# Mutating a minibinder against Drosophila acylphosphatase

The target is acylphosphatase from Drosophila.

Target sequence: MKSPSVATQTEKSALRTHGTKKTNVLQRPEPAKVSVVENQTVVIKSCEFEVFGIVKDVSFRHYTLRRAQKLGVRGWCMNSENGTILGLIQGNPRSFEAMRLWLTYTGSPTSRIDKCVFGPTTELVEFTFEEFTIRM

Starting binder: QHSEAAIAALELKKEIIRLKEKKEHPREEMSELIEELVKLNDNGDDGELDKAIKKLKKIARKIRPIIYQLYQKEKQLQKALQQQQQQQQQQQ

A model of the two together, with the target as the first chain:
């Protein structure tokens, strides 16, 4: 995520004093950040999830990792002690929705998803994970 | 000489197989649309992305009742198998 978190990165990312808040080579003026505006106040959605069914020993976590990587979704997943898959996903609204649909209805090729429960959705101005990982 | 529980379990197993087959085509459609959405996300075409999400939601509405039926039939099957086991023990 490069968005200058709006928290703004002003955080200095240290990138510079020229223009201050700009980087040397990245100083291209964000022309209007096209994305303009109105629609950019909410950038990243985040929620936890739990997948129930026959999801152990079917490579579910690795297919979840691969799908998340393709969608630009970050977070983590793991096997639970109860035989479910637990995790957390963060992504832009479209990738987030696609990932939720994949977790609910598609999954790994040999899995059988009985249901997927999602926790509350939080809206963030930036990612809080650097990638998607599988936890033990 | 089959018990009623054994007959019910057999019928439930057949229905579960049928429901899994019924779910497979929409599941494949969804997987294909998600791959298309990945390509569109790289290209940044917002109109096509929104259209793809709408299609995914329509497919999800088709799949959801099938998943619910599968869950209910599998619960019924477990109950029938338990009854079948109990009936066989009484006949032994």
């Amino acid at each position: 995520m490069k968005s200058p978190s709006v928290a703004t990165q002003t955080e200095k990312s240290a990138l510079r004093t020229h223009g201050t808040k700009k980087t040397n080579v990245l100083q291209r003026p964000e022309p209007a950040k096209v994305s303009v505006v109105e629609n950019q106040t909410v950038v990243i959605k985040s929620c936890e999830f739990e997948v129930f069914g026959i999801v152990k020993d079917v490579s579910f976590r690795h297919y979840t990792l691969r799908r998340a990587q393709k969608l630009g979704v970050r977070g983590w997943c793991m096997n639970s002690e109860n035989g479910t898959i637990l995790g957390l996903i963060q992504g832009n609204p479209r990738s987030f929705e696609a990932m939720r649909l994949w977790l609910t209805y598609t999954g790994s090729p040999t899995s059988r998803i009985d249901k997927c429960v999602f926790g509350p959705t939080t809206e963030l101005v930036e990612f809080t994970f650097e990638e998607f990982t599988i936890r033990m | 000489q089959h018990s009623e529980a054994a007959i019910a379990a057999l019928e439930l197993k057949k229905e579960i197989i049928r429901l899994k087959e019924k779910k497979e085509h929409p599941r494949e459609e969804m997987s294909e649309l998600i791959e298309e959405l990945v390509k569109l996300n790289d290209n940044g075409d917002d109109g096509e992305l929104d259209k793809a999400i709408k299609k995914l939601k329509k497919i999800a509405r088709k799949i959801r009742p099938i998943i619910y039926q599968l869950y209910q039939k599998e619960k019924q099957l477990q109950k029938a198998l338990q009854q079948q086991q109990q009936q066989q023990q009484q006949q032994q």

All structures and binding effects described here come from computation, not measurement.

## Trial 1: Asp50→Gln + Leu56→Ala

On the binder's second helix, Asp50 forms a salt bridge with the target's Arg94, and Leu56 rests against the target's Leu101. Predicted binding hardly changes, and the starting design remains the current lead. Gln50 finds no stable partner and Ala56 only grazes Leu101. The binder also shifts, bringing its Ile34 against the target's Ala98 and its Ile67 against the target's Arg112, which may offset the lost contacts.

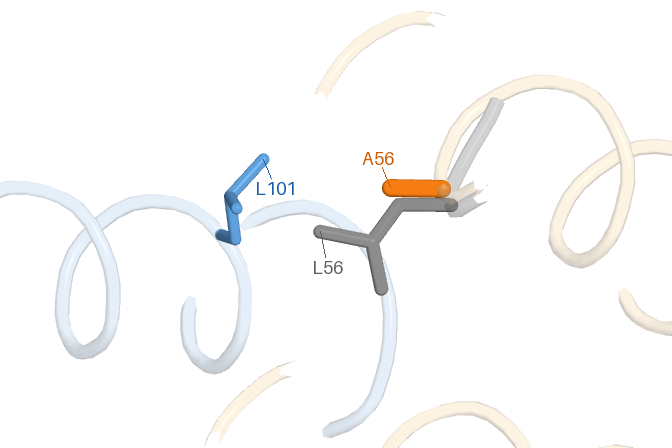
Leu56→Ala near the target's Leu101, with the old binder overlaid on the new pose, the old side chain gray, the new one orange and target residues blue. Throughout, dashed lines are the polar contacts of just the one model drawn; only those that persist from model to model count as bonds in the text.

## Trial 2: Leu37→Phe + Tyr71→Gln + Lys75→Arg

Leu37, on the binder's first helix, touches the target's Ala98, while Tyr71 and Lys75 on the second have no lasting target contact. The result is a large predicted gain, and this design becomes the current lead. Phe37 spreads across the target's Leu71, Arg94, Ser95 and Ala98, whereas Gln71 just brushes the target's Asp114 and Arg75 stays free. A ring filling space between two target helices is the likeliest explanation, though it is never tested alone.

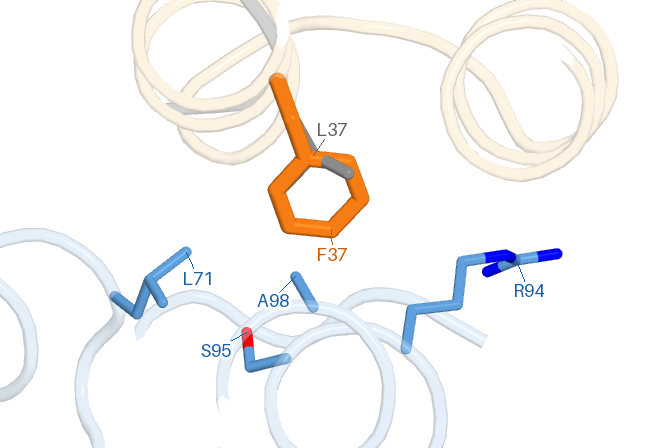
Leu37→Phe among the target's Leu71, Arg94, Ser95 and Ala98.

## Trial 3: Asn41→Met

Asn41, a turn further along the first helix, hydrogen-bonds to the target's Ser95. With methionine here the design is more likely to bind, by the model, and the mutation is carried forward. Met41 gives up that bond and lies against the target's Leu71. Covering more of this leucine is probably worth more than a polar bond that water could replace.

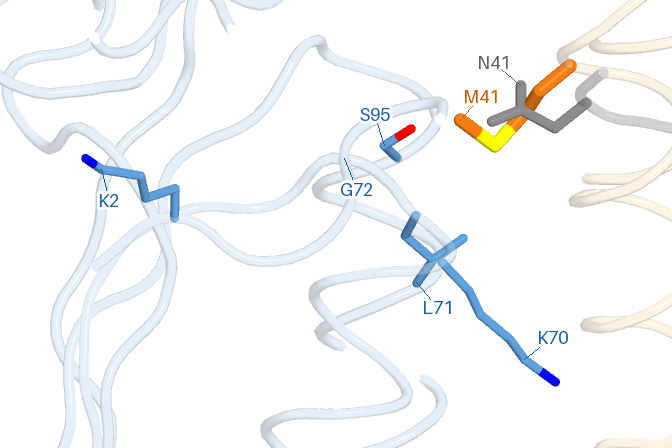
Asn41→Met with the target's Lys70, Leu71, Gly72 and Ser95.

## Trial 4: Ile34→Met + Asn43→Ala + Ile53→Leu

The binder's Ile34 touches the target's Arg67 and Trp102, Ile53 touches the target's Arg94, and Asn43 sits in a loop without a steady partner. There is no clear predicted gain or loss, so none is kept. Met34 reaches the target's Ala98, Leu101 and Trp102, Leu53 turns to its Glu97, and Ala43 stays free. The binder's Phe37, Val38 and Leu56 each lose some contact, suggesting that packing is merely redistributed.

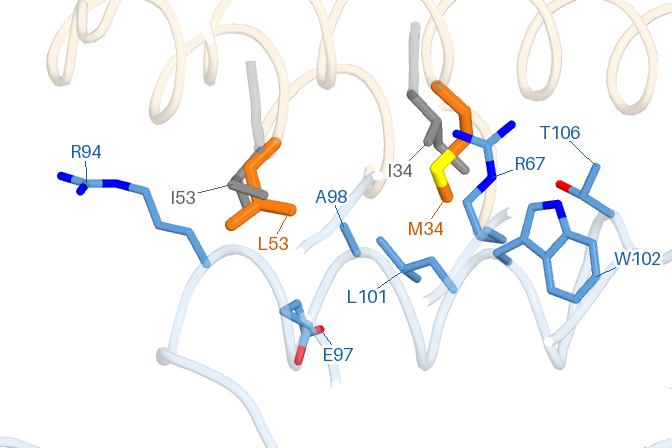
Ile34→Met + Ile53→Leu near the target's Arg67, Arg94, Glu97, Ala98, Leu101 and Trp102.

## Trial 5: Lys20→Glu + Val38→Ile

On the first helix, Lys20 puts a positive charge close to the target's Arg112, and Val38 meets the target's Lys70 and Leu71. Together the mutations give a predicted gain, and both enter the current lead. Glu20 scarcely touches Arg112, but the like-charge pairing is gone. Ile38, a carbon larger than valine, keeps the old contacts and adds the target's Arg67. Relieved repulsion, fuller packing or both could be responsible.

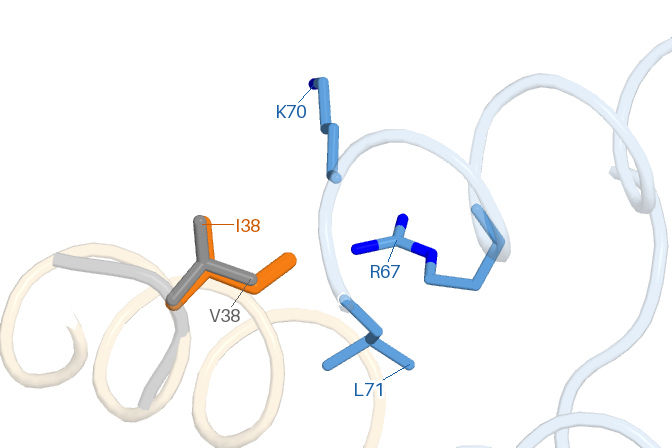
Val38→Ile against the target's Arg67, Lys70 and Leu71.

## Trial 6: Gln78→Arg

Gln78 lies far along the binder's second helix and has no steady contact with the target. The variant is about as likely to bind as before, by the model, and is set aside. Arg78 finds no partner either, so its charge presumably just faces solvent.

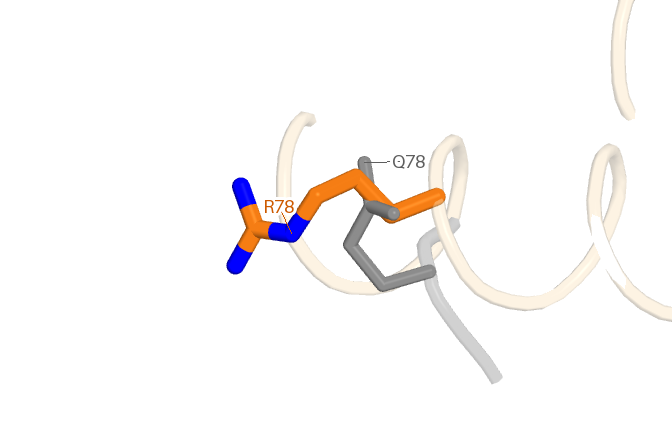
Gln78→Arg, with no target residue near enough to be drawn.

## Trial 7: Glu24→Ile

Glu24, on the first helix, does not consistently engage the target. Swapping it leaves the prediction level and the current lead in place. Ile24 also stays unengaged, and a nonpolar side chain presumably offers little without a surface to cover. Elsewhere, the binder's Arg64 settles against the target's Tyr105, to no evident benefit.

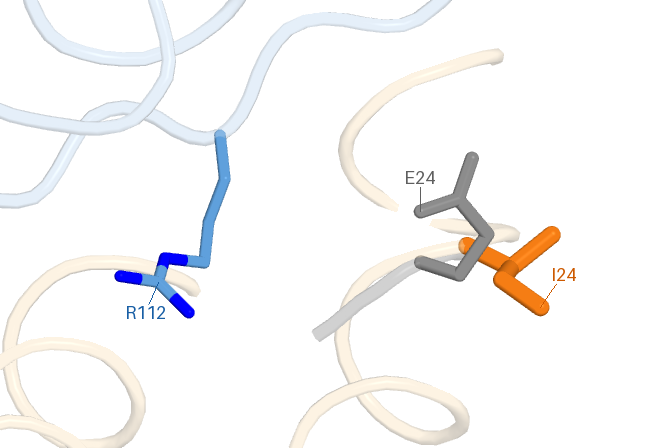
Glu24→Ile near the target's Arg112.

## Trial 8: Ser31→Asn

The binder's Ser31, on the first helix, only skims the target's Thr106. The model sees no real difference, and serine stays. Asn31 hydrogen-bonds to the target's Arg67 and Trp102, and the binder's Arg64 meets Tyr105. However, the binder's Ile38 slips off Arg67 and its Asp46 loses packing with the target's Arg94. These losses, and the cost of stripping water from an amide, may cancel the new bonds.

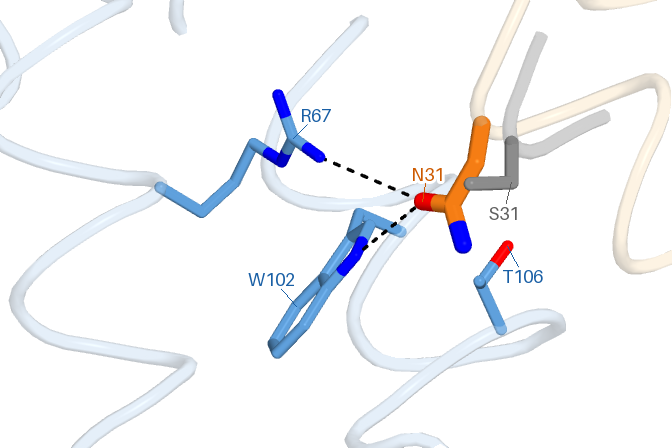
Ser31→Asn with the target's Arg67, Trp102 and Thr106.

## Trial 9: Ala8→Arg + Ile34→Met

Ala8, early in the first helix, has no target partner, while Ile34 leans on the target's Arg67 and Trp102. Neither a gain nor a loss is predicted, and the pair is dropped. Arg8 stays free. Met34 adds the target's Ala98, and the binder's Lys57 forms a salt bridge with the target's Glu97. Meanwhile, binder residues Ile38 and Leu56 lose contacts, as in trial 4, so methionine seems to compete with its neighbours for the same surface.

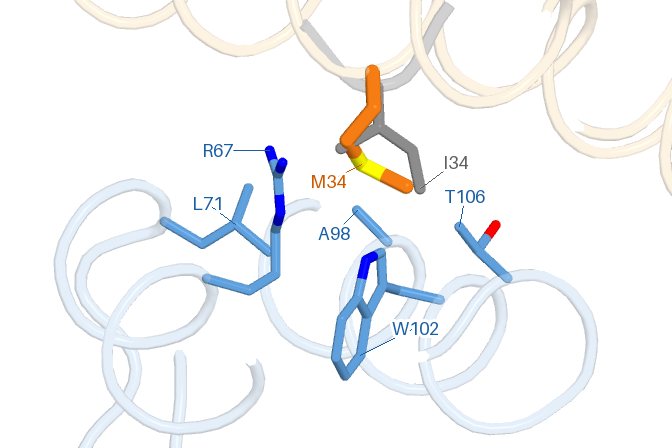
Ile34→Met beside the target's Arg67, Ala98 and Trp102.

## Trial 10: Glu35→Phe

Glu35, on the first helix, forms salt bridges with the target's Arg67 and Lys70. Predicted binding is essentially unchanged, and the current lead stands. Phe35 makes no lasting contact, and the binder's Ile38 loses touch with Arg67. The bridges therefore seem to contribute little overall, perhaps because water solvates these charges about as well.

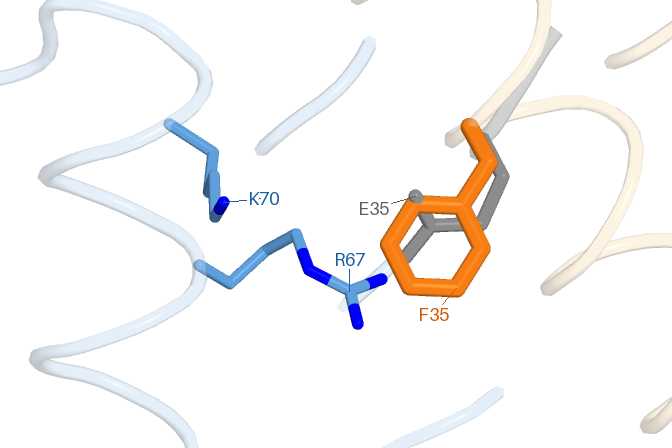
Glu35→Phe near the target's Arg67 and Lys70.

## Trial 11: Glu24→Phe

The binder's Glu24, which has no stable target contact, now becomes aromatic. By the model, binding is no more or less likely, so the mutation is not kept. An aromatic ring can stack with arginine, but Phe24 does not settle on the target's nearby Arg112. As with isoleucine, the only new contact is between the binder's Arg64 and the target's Tyr105.

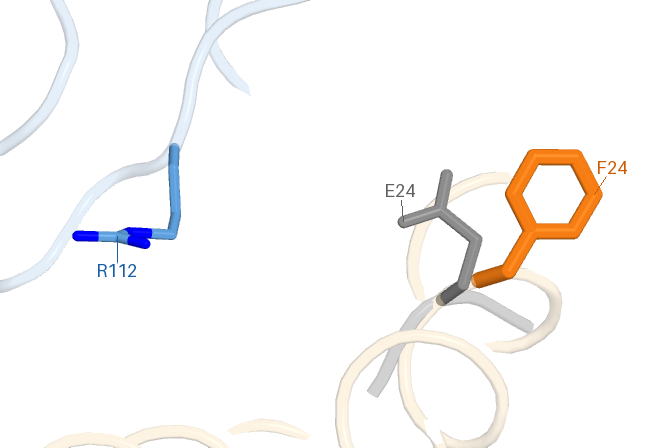
Glu24→Phe in the vicinity of the target's Arg112.

## Trial 12: Ile53→Leu + Glu74→Leu + Gln87→Ile

Along the second helix, Ile53 touches the target's Arg94, Glu74 sits near the like charge of the target's Asp114, and Gln87 has no partner. The prediction comes out about even, leaving the current lead unchanged. Leu53 spans the target's Arg94, Glu97 and Ala98, Leu74 meets its Arg112, and Ile87 stays free. The binder's Met30 loses Leu101 and its Leu56 loses Ala98, which may balance the added packing and the removed repulsion.

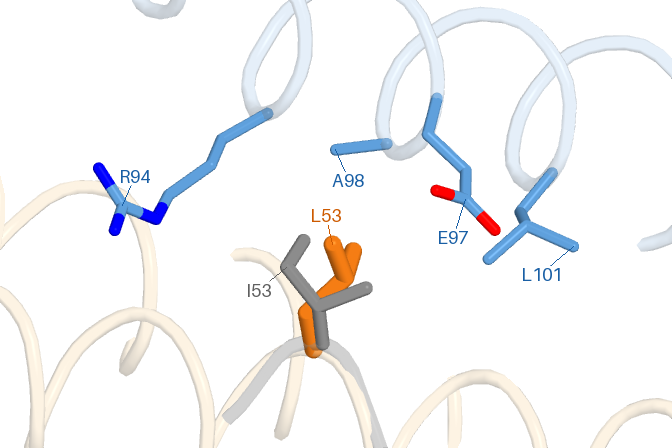
Ile53→Leu with the target's Arg94, Glu97, Ala98 and Leu101.

## Trial 13: Glu24→Asp + Glu35→Gln

The binder's Glu24 is unengaged, and its Glu35 pairs with the target's Arg67 and Lys70. Again the model shows little change, and both glutamates stay. Asp24 has no partner, and uncharged Gln35 only brushes Arg67. This agrees with trial 10 in suggesting that those salt bridges are dispensable.

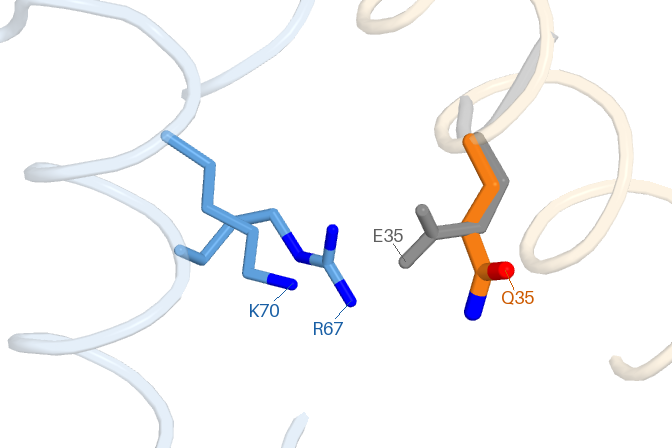
Glu35→Gln next to the target's Arg67 and Lys70.

## Trial 14: Met30→Phe + Asp46→Tyr + Gln78→Arg

The binder's Met30 lies against the target's Leu101 and Tyr105, Asp46 both rests on and forms a salt bridge with the target's Arg94, and Gln78 is free. This combination brings a large predicted loss and is discarded. Phe30 keeps methionine's partners, but Tyr46 hardly reaches Arg94, and the binder's Leu56 leaves the target's Ala98. Arg78, still free, was neutral alone. Suspicion thus falls on the broken salt bridge, a rigid ring fitting poorly at position 30, or both.

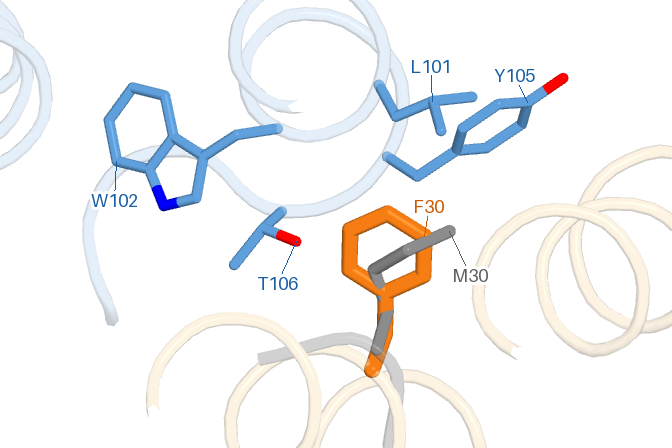
Met30→Phe beside the target's Leu101, Trp102, Tyr105 and Thr106.

## Trial 15: Ile38→Val + Asp46→Tyr + Asp50→Glu

The binder's Ile38 covers the target's Arg67, Lys70 and Leu71, while Asp46 and Asp50 both pair with the target's Arg94. The variant is less likely to bind, by the model, and the current lead holds. Glu50 preserves its salt bridge, but Val38 no longer reaches Arg67 and Tyr46 again all but loses Arg94. Tyr46 appears in both this loss and the previous one, making it a suspect, although the shorter valine could also contribute.

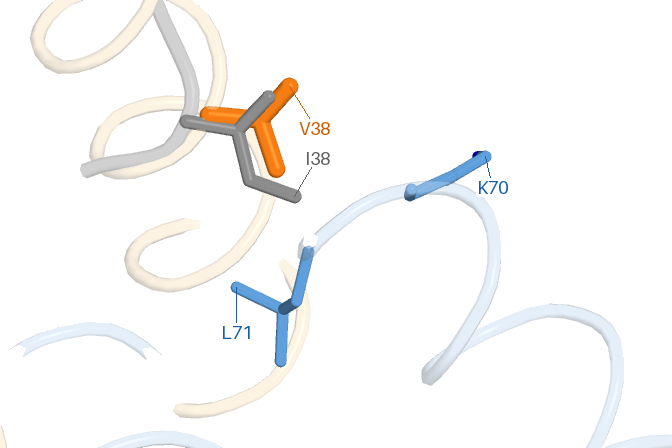
Ile38→Val by the target's Lys70 and Leu71, with the old binder overlaid on the new pose.

## Trial 16: Arg27→Thr + Ile67→His + Glu74→Leu

The binder's Arg27 hydrogen-bonds to the target's backbone at Thr106, Ser108 and Ser111. Its Ile67 touches the target's Tyr105, and its Glu74 lies near the target's Asp114. Predicted binding stays about level, and the mutations are not adopted. Thr27 loses those bonds and only grazes Tyr105. His67 keeps Tyr105 and hydrogen-bonds to the backbone of the target's Ile113, while Leu74 meets the target's Arg112. New contacts along this strand may compensate for losing the arginine.

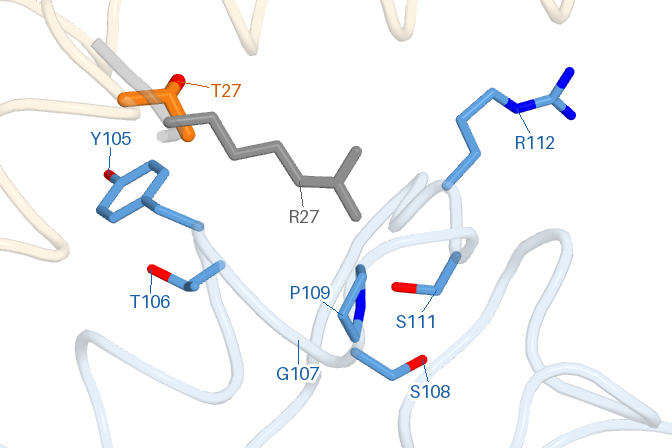
Arg27→Thr beside the target's segment from Tyr105 to Arg112.

## The best design and what the target favors

The best design comes from trial 5 and carries Lys20→Glu + Leu37→Phe + Val38→Ile + Asn41→Met + Tyr71→Gln + Lys75→Arg. It shows a large predicted gain over the start, and its interface is modelled with confidence.

Final binder: QHSEAAIAALELKKEIIRLEEKKEHPREEMSELIEEFIKLMDNGDDGELDKAIKKLKKIARKIRPIIYQLQQKERQLQKALQQQQQQQQQQQ

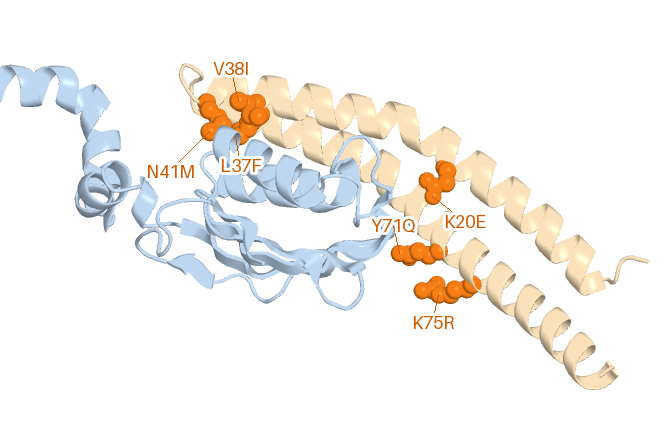
The whole final complex, with the target pale blue, the binder pale orange and side chains that differ from the start as orange spheres.

Above all, the predictions favor nonpolar side chains around the target's Leu71 and Ala98: an aromatic ring at binder position 37, isoleucine at 38 and methionine at 41. Only the methionine's benefit is isolated. Binder residues Met30, Ile34, Leu56, Ala60, Ile63 and Ile67 extend this surface over the target's Leu101, Trp102 and Tyr105. Reshaping positions 34 and 53 mostly trades one contact for another.

Among the charges, the predictions favor keeping the binder's Asp46 against the target's Arg94, and possibly avoiding a positive residue at position 20, near the target's Arg112. The salt bridges from binder positions 35 and 50 appear less important, and Arg27's hydrogen bonds may be replaceable. Tyrosine at 46 and phenylalanine at 30 are best avoided, though neither is tested alone. Mutations at binder positions with no steady target contact, such as 24 and 78, bring no predicted gain on their own.